Interface edits in an antibody Fv designed against a STAS domain protein

The starting design was an antibody Fv modelled on a largely helical surface of a STAS domain-containing protein from Candidatus Marinimicrobia. All structures and binding effects were computed, not measured. Residues are numbered sequentially along each chain, not by an antibody scheme.

Target sequence: MVDFPFSLVKLDDVIVLRIGGYLDRRGIKHLREILLENYADIETPIVVNFSNGEPNSLLVAVFFEILDIRNKDLKKIAFTNLDEPVRRALEATGILSFCTVYVSEAEARGMNR

Starting design: VH: EVQLQESGPSLVKPSQTLSLTCSVTGDSIRAGYWSWIRKFPGNKLEYMGYIFGGGETLYHPSLKSRISITRDTSKNQYYLQLNSVTTEDTATYYCARNSLSYWGQGTSVTVSS VL: DIVLTQSPATLSVTPGDSVSLSCRASQSVDDELHWYQQKSHESPRLLIKYTKYLQSGIPSRFSGSGSGTDFTLSINSVETEDFGMYFCQQSYNHPWTFGGGTKLEIK

The two are predicted to dock like this:
């Protein structure tokens, strides 16, 4: 049984991606496939909830690549539950310059409204 | 629309440093990752490396001792510096966004005495 | 380094023909194989990412298939605008590498 440290669920009018650990190559591939299949609707925003761990550049690259493949805007991605080490790591990639950071998933779920 | 434009010298002498600029319009280089690729005579393409908008870099192992990729977010430009060039560095140089989704027009560079 | 071998080196066809271009990797690249088109005097253009996902704006006559070491780019009913060079590229391991290209030319 393969168990990846993330879950993806549609709640209200957004896709919630909950990341609970470190994603290796297989986890990154699985996430990419799920997002390409489920992010076909160009107007559906994604809320990324980090629970623990340090993001890595491969994970961040997935979001940039999918947005380019689908010709989509970074404004459709938001982050929540960022402790300071995770926030600093994401800032180093540049992704937070154009994404909203919310305190909680509940606050973020209103972003498409 | 995102557009990338390379600029720099078309002729560089052996042992000198090749310096190229990629000017980006239509989007900010603070997000995404930004690549340099070159095409040798005979249609051989080589991926040289990238820089994230936040500054993290990755270089081709064979170039690591002589390559530098930097950026200036206030000018929305990123740069290639290749030290100690030889005639084997003669190529058309391209800049590209993310996983090579958008390419610049290319600039031809000849290394010759 | 992972070597990508493209075949044939040149493919001469008449507009309206359907064609397949091959890319073979020296070791598995899983699904991380991408296709680019480069016409004369132009820069490369991304056609397909991750074996089968068409880039936005690419005509549906282009499709990709394969996995592991053997990959195919298919063009259903070639149009005159399709002539040019086609390159495959892998992103499975650094350094990322390109194939040597297939020239698609008018018969």
């Amino acid at each position: 049984m393969v168990d990846f440290p993330f879950s993806l669920v549609k709640l209200d009018d957004v896709i919630v991606l909950r990341i609970g650990g470190y994603l290796d190559r297989r986890g990154i591939k699985h996430l990419r496939e799920i997002l390409l299949e489920n992010y076909a609707d160009i107007e559906t925003p994604i809320v990324v909830n980090f629970s623990n761990g340090e993001p890595n550049s491969l994970l961040v690259a997935v979001f940039f690549e999918i947005l380019d493949i689908r010709n989509k805007d970074l404004k459709k991605i938001a982050f929540t539950n960022l402790d300071e080490p995770v926030r600093r790591a994401l800032e180093a990639t540049g992704i937070l310059s154009f994404c909203t950071v919310y305190v909680s998933e509940a606050e973020a779920r209103g972003m498409n409204r | 629309e995102v557009q990338l434009q390379e600029s720099g010298p078309s002729l560089v002498k052996p042992s000198q440093t090749l310096s190229l600029t990629c000017s980006v319009t239509g989007d900010s280089i603070r997000a995404g990752y930004w690549s340099w690729i070159r095409k040798f005579p005979g249609n051989k393409l080589e991926y040289m490396g990238y820089i994230f908008g936040g500054g993290e870099t990755l270089y081709h192992p064979s170039l690591k001792s002589r390559i530098s990729i930097t950026r200036d977010t206030s000018k929305n430009q990123y740069y290639l510096q290749l030290n100690s060039v030889t005639t084997e560095d003669t190529a058309t140089y391209y800049c590209a966004r993310n996983s090579l989704s958008y390419w610049g027009q290319g600039t031809s560079v000849t290394v010759s005495s | 380094d992972i070597v990508l071998t493209q075949s044939p080196a040149t493919l001469s066809v008449t507009p309206g023909d359907s064609v397949s271009l091959s890319c073979r990797a020296s070791q598995s690249v899983d699904d991380e194989l991408h296709w680019y088109q480069q016409k004369s005097h132009e820069s490369p253009r991304l056609l397909i990412k991750y074996t089968k996902y068409l880039q936005s704006g690419i005509p549906s006559r282009f499709s990709g298939s394969g996995s592991g070491t053997d990959f195919t780019l298919s063009i259903n009913s070639v149009e005159t605008e399709d002539f040019g060079m086609y390159f495959c590229q892998q992103s499975y391991n650094h350094p990322w590498t390109f194939g040597g290209g297939t020239k698609l030319e008018i018969k």

The first two heavy-chain binding loops, CDR-H1 and CDR-H2, covered a mostly nonpolar patch around target Phe64, Thr93 and Phe98. Heavy-chain Tyr33 hydrogen-bonded to target Glu65, while heavy-chain Arg97, Asn98 and Ser101 converged on target Asp68. The light chain met target Arg25, Lys29 and Arg32, and its CDR-L2 lay across target Leu36 and Ile69.

Variant 1 changed heavy-chain phenylalanine 52 to leucine and glycine 54 to glutamate, both in CDR-H2. The phenylalanine had rested against target Ser57, Phe64 and Thr93, and the glycine had shared a backbone hydrogen bond with target Ala92. For binding, the pair was predicted to be strongly detrimental. No reliable pose emerged, so any cause, such as lost aromatic packing, remained conjectural.

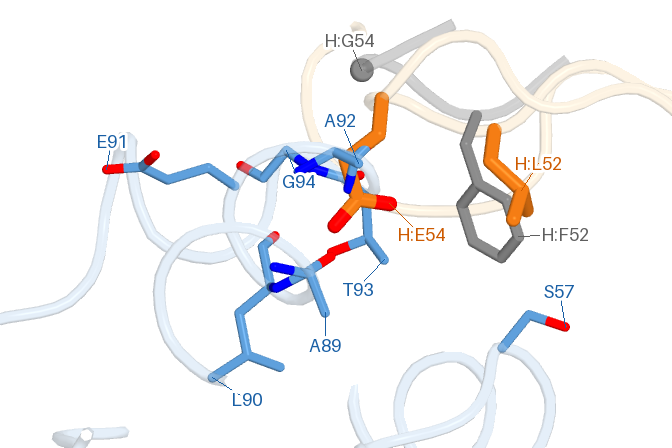
Heavy-chain phenylalanine 52 to leucine and glycine 54 to glutamate, overlaid on the earlier pose near target Ser57, Ala92 and Thr93, with old side chains gray, new ones orange and target residues blue. In every panel, a dashed line is a polar contact in that particular model; a bond that most other predictions lack is treated as absent in the text.

Variant 2 changed light-chain tyrosine 50 to tryptophan and serine 56 to threonine in CDR-L2. The tyrosine had touched target Arg32 and Ile69 and hydrogen-bonded to Glu65; the serine had bonded backbone to backbone with target Ile69. The main finding was a stronger predicted interaction, and this became the current lead. The tryptophan traded the hydrogen bond for broader packing that reached target Leu36 and Ile66. The threonine kept the backbone bond, bonded additionally to the target Ile69 backbone and touched Asn71. Either edit could have improved the fit.

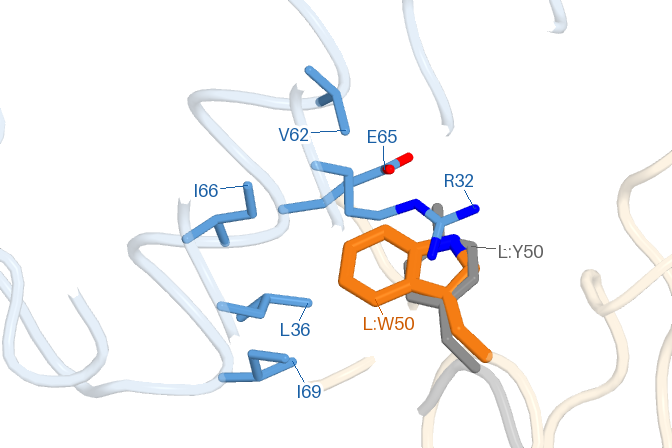
Light-chain tyrosine 50 to tryptophan, near target Arg32, Leu36, Glu65 and Ile69.

Variant 3 changed heavy-chain arginine 30 to threonine in CDR-H1 and glutamate 56 to leucine in CDR-H2. The arginine had lain against target Phe98, while the glutamate had grazed target Ser57, Ala92 and Thr93. With these edits, the Fv was expected to bind far less avidly than the current lead. It could not be placed with confidence, leaving reduced cover of target Phe98 as one possible cause.

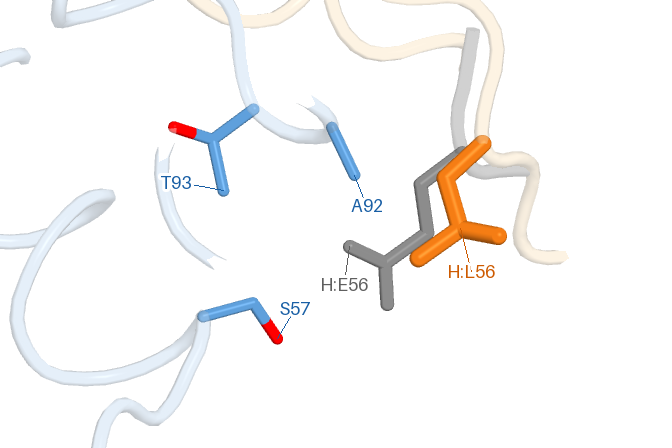
Heavy-chain glutamate 56 to leucine, overlaid on the earlier pose near target Ser57, Ala92 and Thr93.

Variant 4 changed heavy-chain glycine 32 to lysine in CDR-H1 and serine 99 to leucine in CDR-H3. The glycine had brushed target Phe64 and Thr93, and the serine had contacted target Glu65. In terms of predicted binding, the edits were highly detrimental. The pose was uncertain, but both side chains grew and may have crowded the interface.

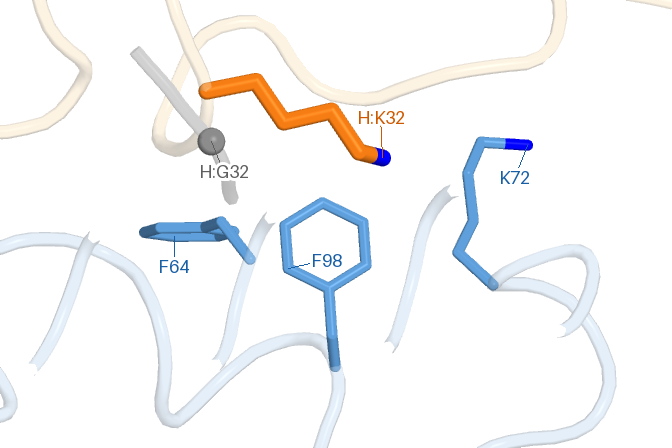
Heavy-chain glycine 32 to lysine, near target Phe64, Lys72 and Phe98.

Variant 5 changed heavy-chain glycine 54 to aspartate and light-chain glutamine 55 to lysine. In the current lead, the glycine only skimmed target Glu91 to Gly94, and the CDR-L2 glutamine touched target Ile69. The key result was a strengthened interaction in the model, making this the current lead. The aspartate formed a backbone hydrogen bond with target Ala92. The lysine retained the packing and hydrogen-bonded to target Asn71 and the Asp68 backbone, while heavy-chain Tyr102 also gained a bond to target Asn71. This richer polar network plausibly explained the gain, although neither edit was tested alone.

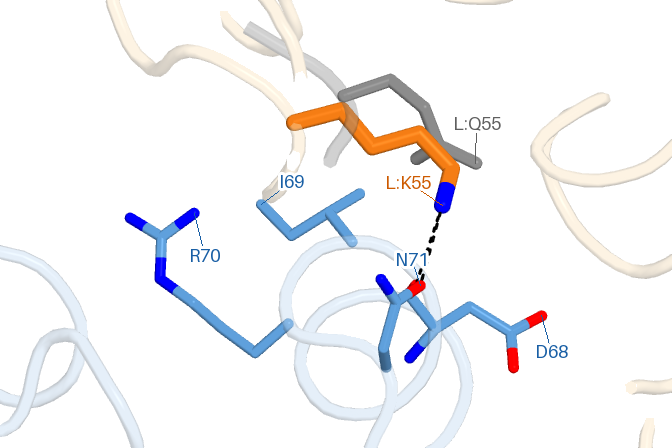
Light-chain glutamine 55 to lysine, near target Asp68, Ile69 and Asn71.

Variant 6 returned light-chain tryptophan 50 to tyrosine and changed light-chain asparagine 93 to aspartate in CDR-L3. The tryptophan had spanned target Arg32, Leu36, Glu65, Ile66 and Ile69; the asparagine had scarcely reached target Arg25. So edited, the Fv was predicted to bind much as before, and the current lead was retained. The tyrosine recovered its hydrogen bond to target Glu65, and the aspartate made no lasting contact. The bond may have offset the smaller packing surface.

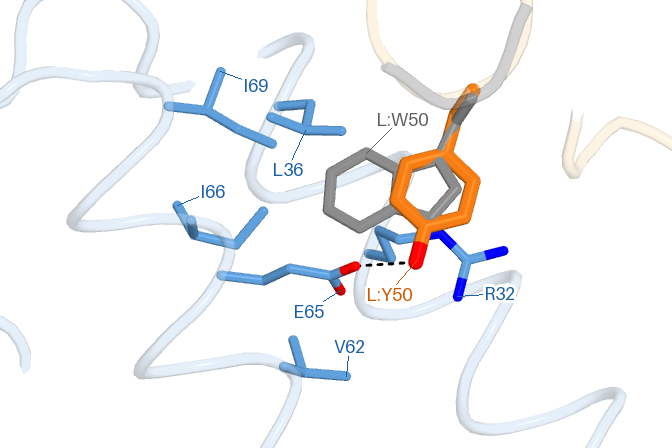
Light-chain tryptophan 50 to tyrosine, near target Arg32, Leu36, Glu65 and Ile69.

Variant 7 changed heavy-chain tyrosine 102 to glutamine in CDR-H3 and light-chain tyrosine 53 to aspartate in CDR-L2. The former had touched target Asp68 and bonded to Asn71; the latter had covered target Leu36 and bonded to Glu37. As far as binding went, the computed effect was severely detrimental. No dependable pose was found, but removing both rings and placing a negative charge near target Glu37 were plausible causes.

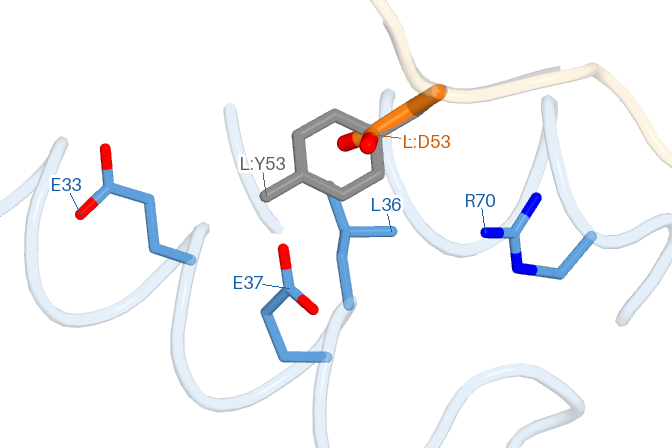
Light-chain tyrosine 53 to aspartate, overlaid on the earlier pose near target Leu36 and Glu37.

Variant 8 changed heavy-chain tyrosine 102 to histidine, light-chain leucine 54 to glutamine and light-chain tyrosine 92 to arginine. The old residues had engaged, respectively, target Asp68 and Asn71, target Arg70, and target Arg25. What mattered was that the predicted interaction weakened. The histidine made only glancing contact, the glutamine preserved a backbone bond to target Arg70, and the arginine set a like charge beside target Arg25. Light-chain Asp30 also lost its salt bridge to target Lys29. Repulsion and lost contacts may both have contributed.

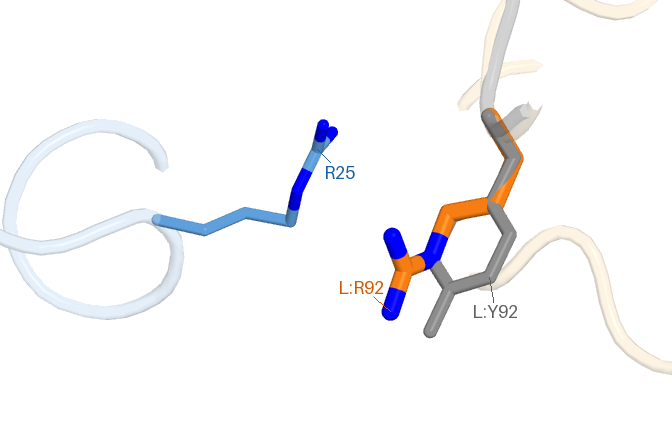
Light-chain tyrosine 92 to arginine, near target Arg25.

Variant 9 changed heavy-chain serine 99 to glycine, light-chain tryptophan 50 to tyrosine and light-chain tyrosine 92 to histidine. The serine had hydrogen-bonded to target Glu65, the tryptophan had packed broadly around target Leu36 and Ile69, and the CDR-L3 tyrosine had met target Arg25 through packing and a backbone bond. With these edits, the Fv was expected to bind more avidly, and it became the current lead. The glycine largely released target Glu65, to which the restored tyrosine bonded. The histidine kept the backbone bond and added a side-chain hydrogen bond to target Arg25. Since the same reversion had appeared in neutral variant 6, the histidine's bond or the glycine's flexibility seemed likelier explanations.

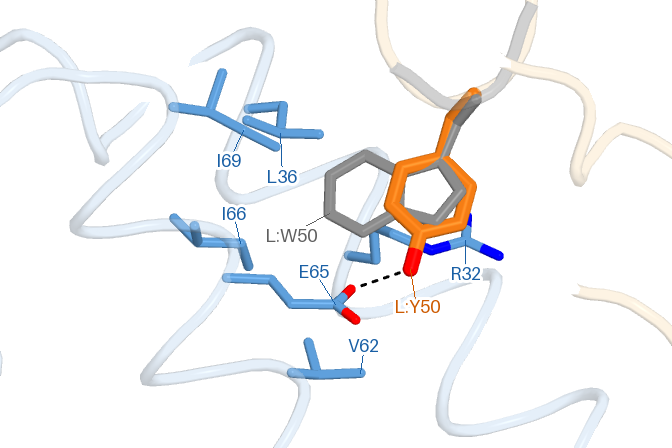
Light-chain tryptophan 50 to tyrosine, beside target Arg32, Glu65, Ile66 and Ile69.

Variant 10 changed heavy-chain phenylalanine 52 to isoleucine and light-chain threonine 56 to glutamine. The phenylalanine had contacted target Ser57, Phe64 and Thr93, and the threonine had held target Ile69 to Asn71. For target binding, the combination was modelled as detrimental. The isoleucine found no stable contact, and the glutamine lost the side-chain bond to target Ile69 and the backbone bond to Asn71. Together with variant 1, this suggested that branched aliphatic side chains replaced the ring poorly.

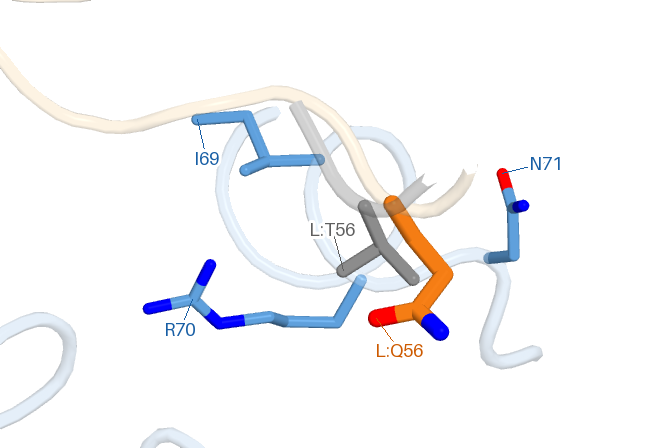
Light-chain threonine 56 to glutamine, near target Ile69, Arg70 and Asn71.

Variant 11 changed heavy-chain arginine 30 to serine, heavy-chain serine 101 to arginine and light-chain threonine 56 to glutamate. These had touched target Phe98, Asp68 and the Ile69 to Asn71 stretch, respectively. The central result was a greatly weakened predicted interaction. Without a trustworthy pose, the contacts could not show why.

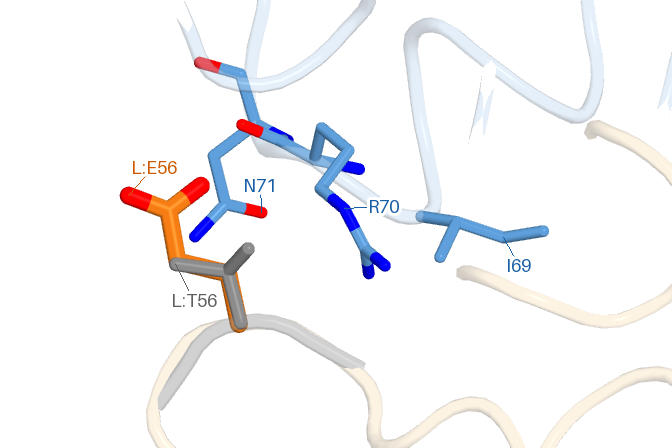
Light-chain threonine 56 to glutamate, overlaid on the earlier pose near target Ile69, Arg70 and Asn71.

Variant 12 changed heavy-chain glycine 32 to phenylalanine, light-chain tyrosine 53 to phenylalanine and light-chain lysine 55 to serine. The glycine had grazed target Phe64, the tyrosine had bonded to target Glu37, and the lysine to target Asp68 and Asn71. Carrying these edits, the Fv was predicted to bind far less avidly. Its placement was unresolved, though added bulk at the glycine and the removal of hydrogen-bond donors could each have been costly.

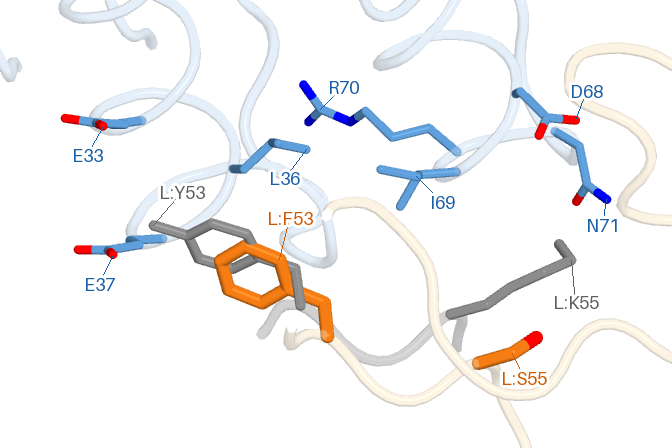
Light-chain tyrosine 53 to phenylalanine and lysine 55 to serine, near target Glu37, Asp68 and Asn71.

Variant 13 changed heavy-chain arginine 30 to tyrosine and light-chain aspartate 30 to tyrosine. The arginine had rested on target Phe98, and the CDR-L1 aspartate had formed a salt bridge with target Lys29. Where predicted binding was concerned, the pair was very detrimental. The heavy-chain tyrosine instead met target Gly94 and the Glu91 backbone, while the light-chain tyrosine had no persistent partner. The new contacts apparently could not replace the lost packing and charge pairing.

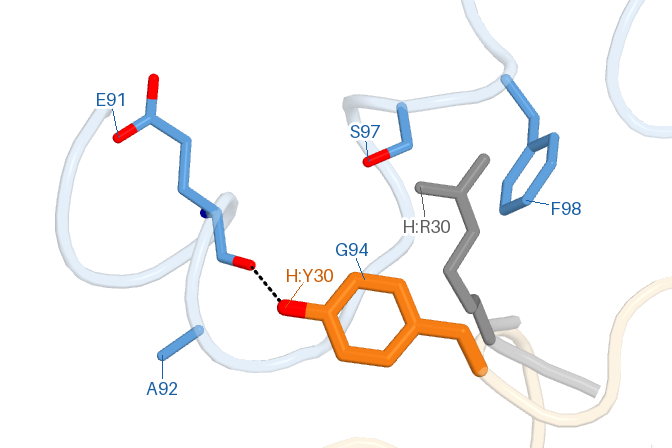
Heavy-chain arginine 30 to tyrosine, near target Glu91, Gly94 and Phe98.

Variant 14 returned light-chain lysine 55 to glutamine and changed light-chain asparagine 93 to threonine. The lysine had bonded to target Asn71 and the Asp68 backbone, whereas the asparagine had only brushed target Arg25. The essential finding was a much weaker computed interaction. The glutamine kept only the packing against target Ile69, the threonine made no sustained contact, and light-chain Lys52 lost a salt bridge to target Glu37. Losing the lysine was the likelier cause, since variant 6 had tolerated replacement of the asparagine.

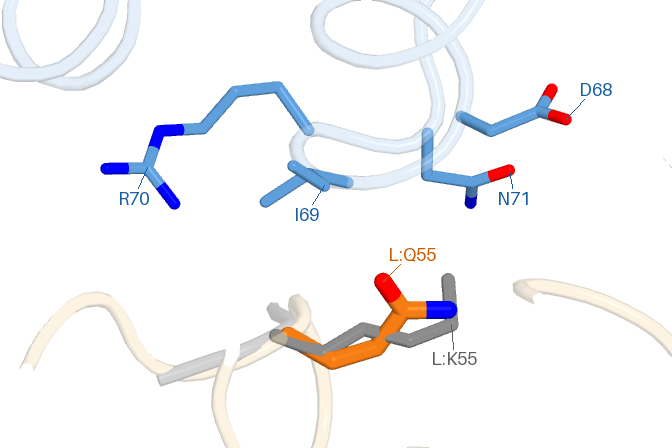
Light-chain lysine 55 to glutamine, near target Asp68, Ile69 and Asn71.

Variant 15 changed heavy-chain glycine 32 to asparagine and light-chain tyrosine 50 to glutamine. The glycine had skimmed target Phe64, and the tyrosine had touched target Arg32 and bonded to Glu65. With this pair, the Fv was expected to bind much less avidly. No pose was well defined. Every variant replacing this glycine fared far worse, suggesting little room there, although other edits always accompanied it, here the loss of an aromatic ring.

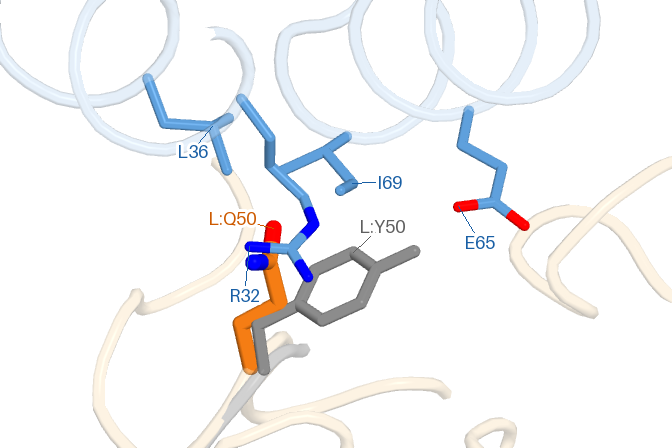
Light-chain tyrosine 50 to glutamine, overlaid on the earlier pose near target Arg32 and Glu65.

Variant 9 was the best design overall, with a confidently modelled interface and far better predicted binding than the start. It carried heavy-chain Asp54 and Gly99 and light-chain Lys55, Thr56 and His92.

Final design: VH: EVQLQESGPSLVKPSQTLSLTCSVTGDSIRAGYWSWIRKFPGNKLEYMGYIFGDGETLYHPSLKSRISITRDTSKNQYYLQLNSVTTEDTATYYCARNGLSYWGQGTSVTVSS VL: DIVLTQSPATLSVTPGDSVSLSCRASQSVDDELHWYQQKSHESPRLLIKYTKYLKTGIPSRFSGSGSGTDFTLSINSVETEDFGMYFCQQSHNHPWTFGGGTKLEIK

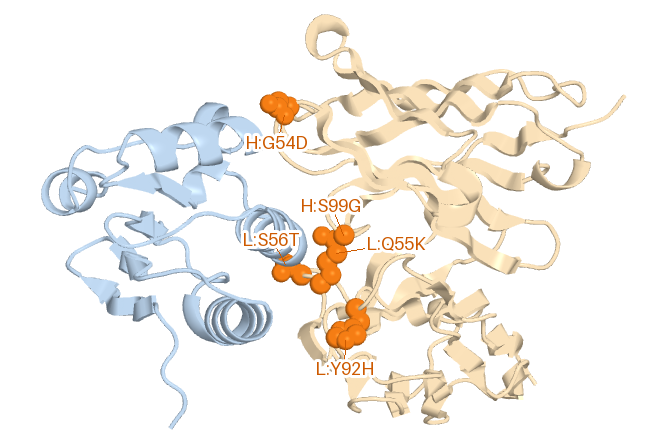
The final complex, with the target pale blue, the Fv pale orange and side chains that differ from the start as orange spheres.

Because edits were always combined, preferences at single positions remained inferences. Around target Phe64 and Phe98, the predictions favored aromatic heavy-chain Phe52, long heavy-chain Arg30 and minimal heavy-chain Gly32. Target Glu65 was served by the hydroxyls of heavy-chain Tyr33 and light-chain Tyr50, although tryptophan was tolerated in place of the latter. Target Asp68 to Asn71 suited hydrogen-bond donors, notably light-chain Lys55 and Thr56 and heavy-chain Tyr102, alongside the unedited heavy-chain Arg97 and Asn98. Elsewhere, the predictions favored light-chain Tyr53 against target Leu36 and Glu37, acidic light-chain Asp30 opposite target Lys29, and polar light-chain His92 at target Arg25. They disfavored removing interface rings, enlarging heavy-chain Gly32, breaking salt bridges and placing like charges near target Arg25 or Glu37.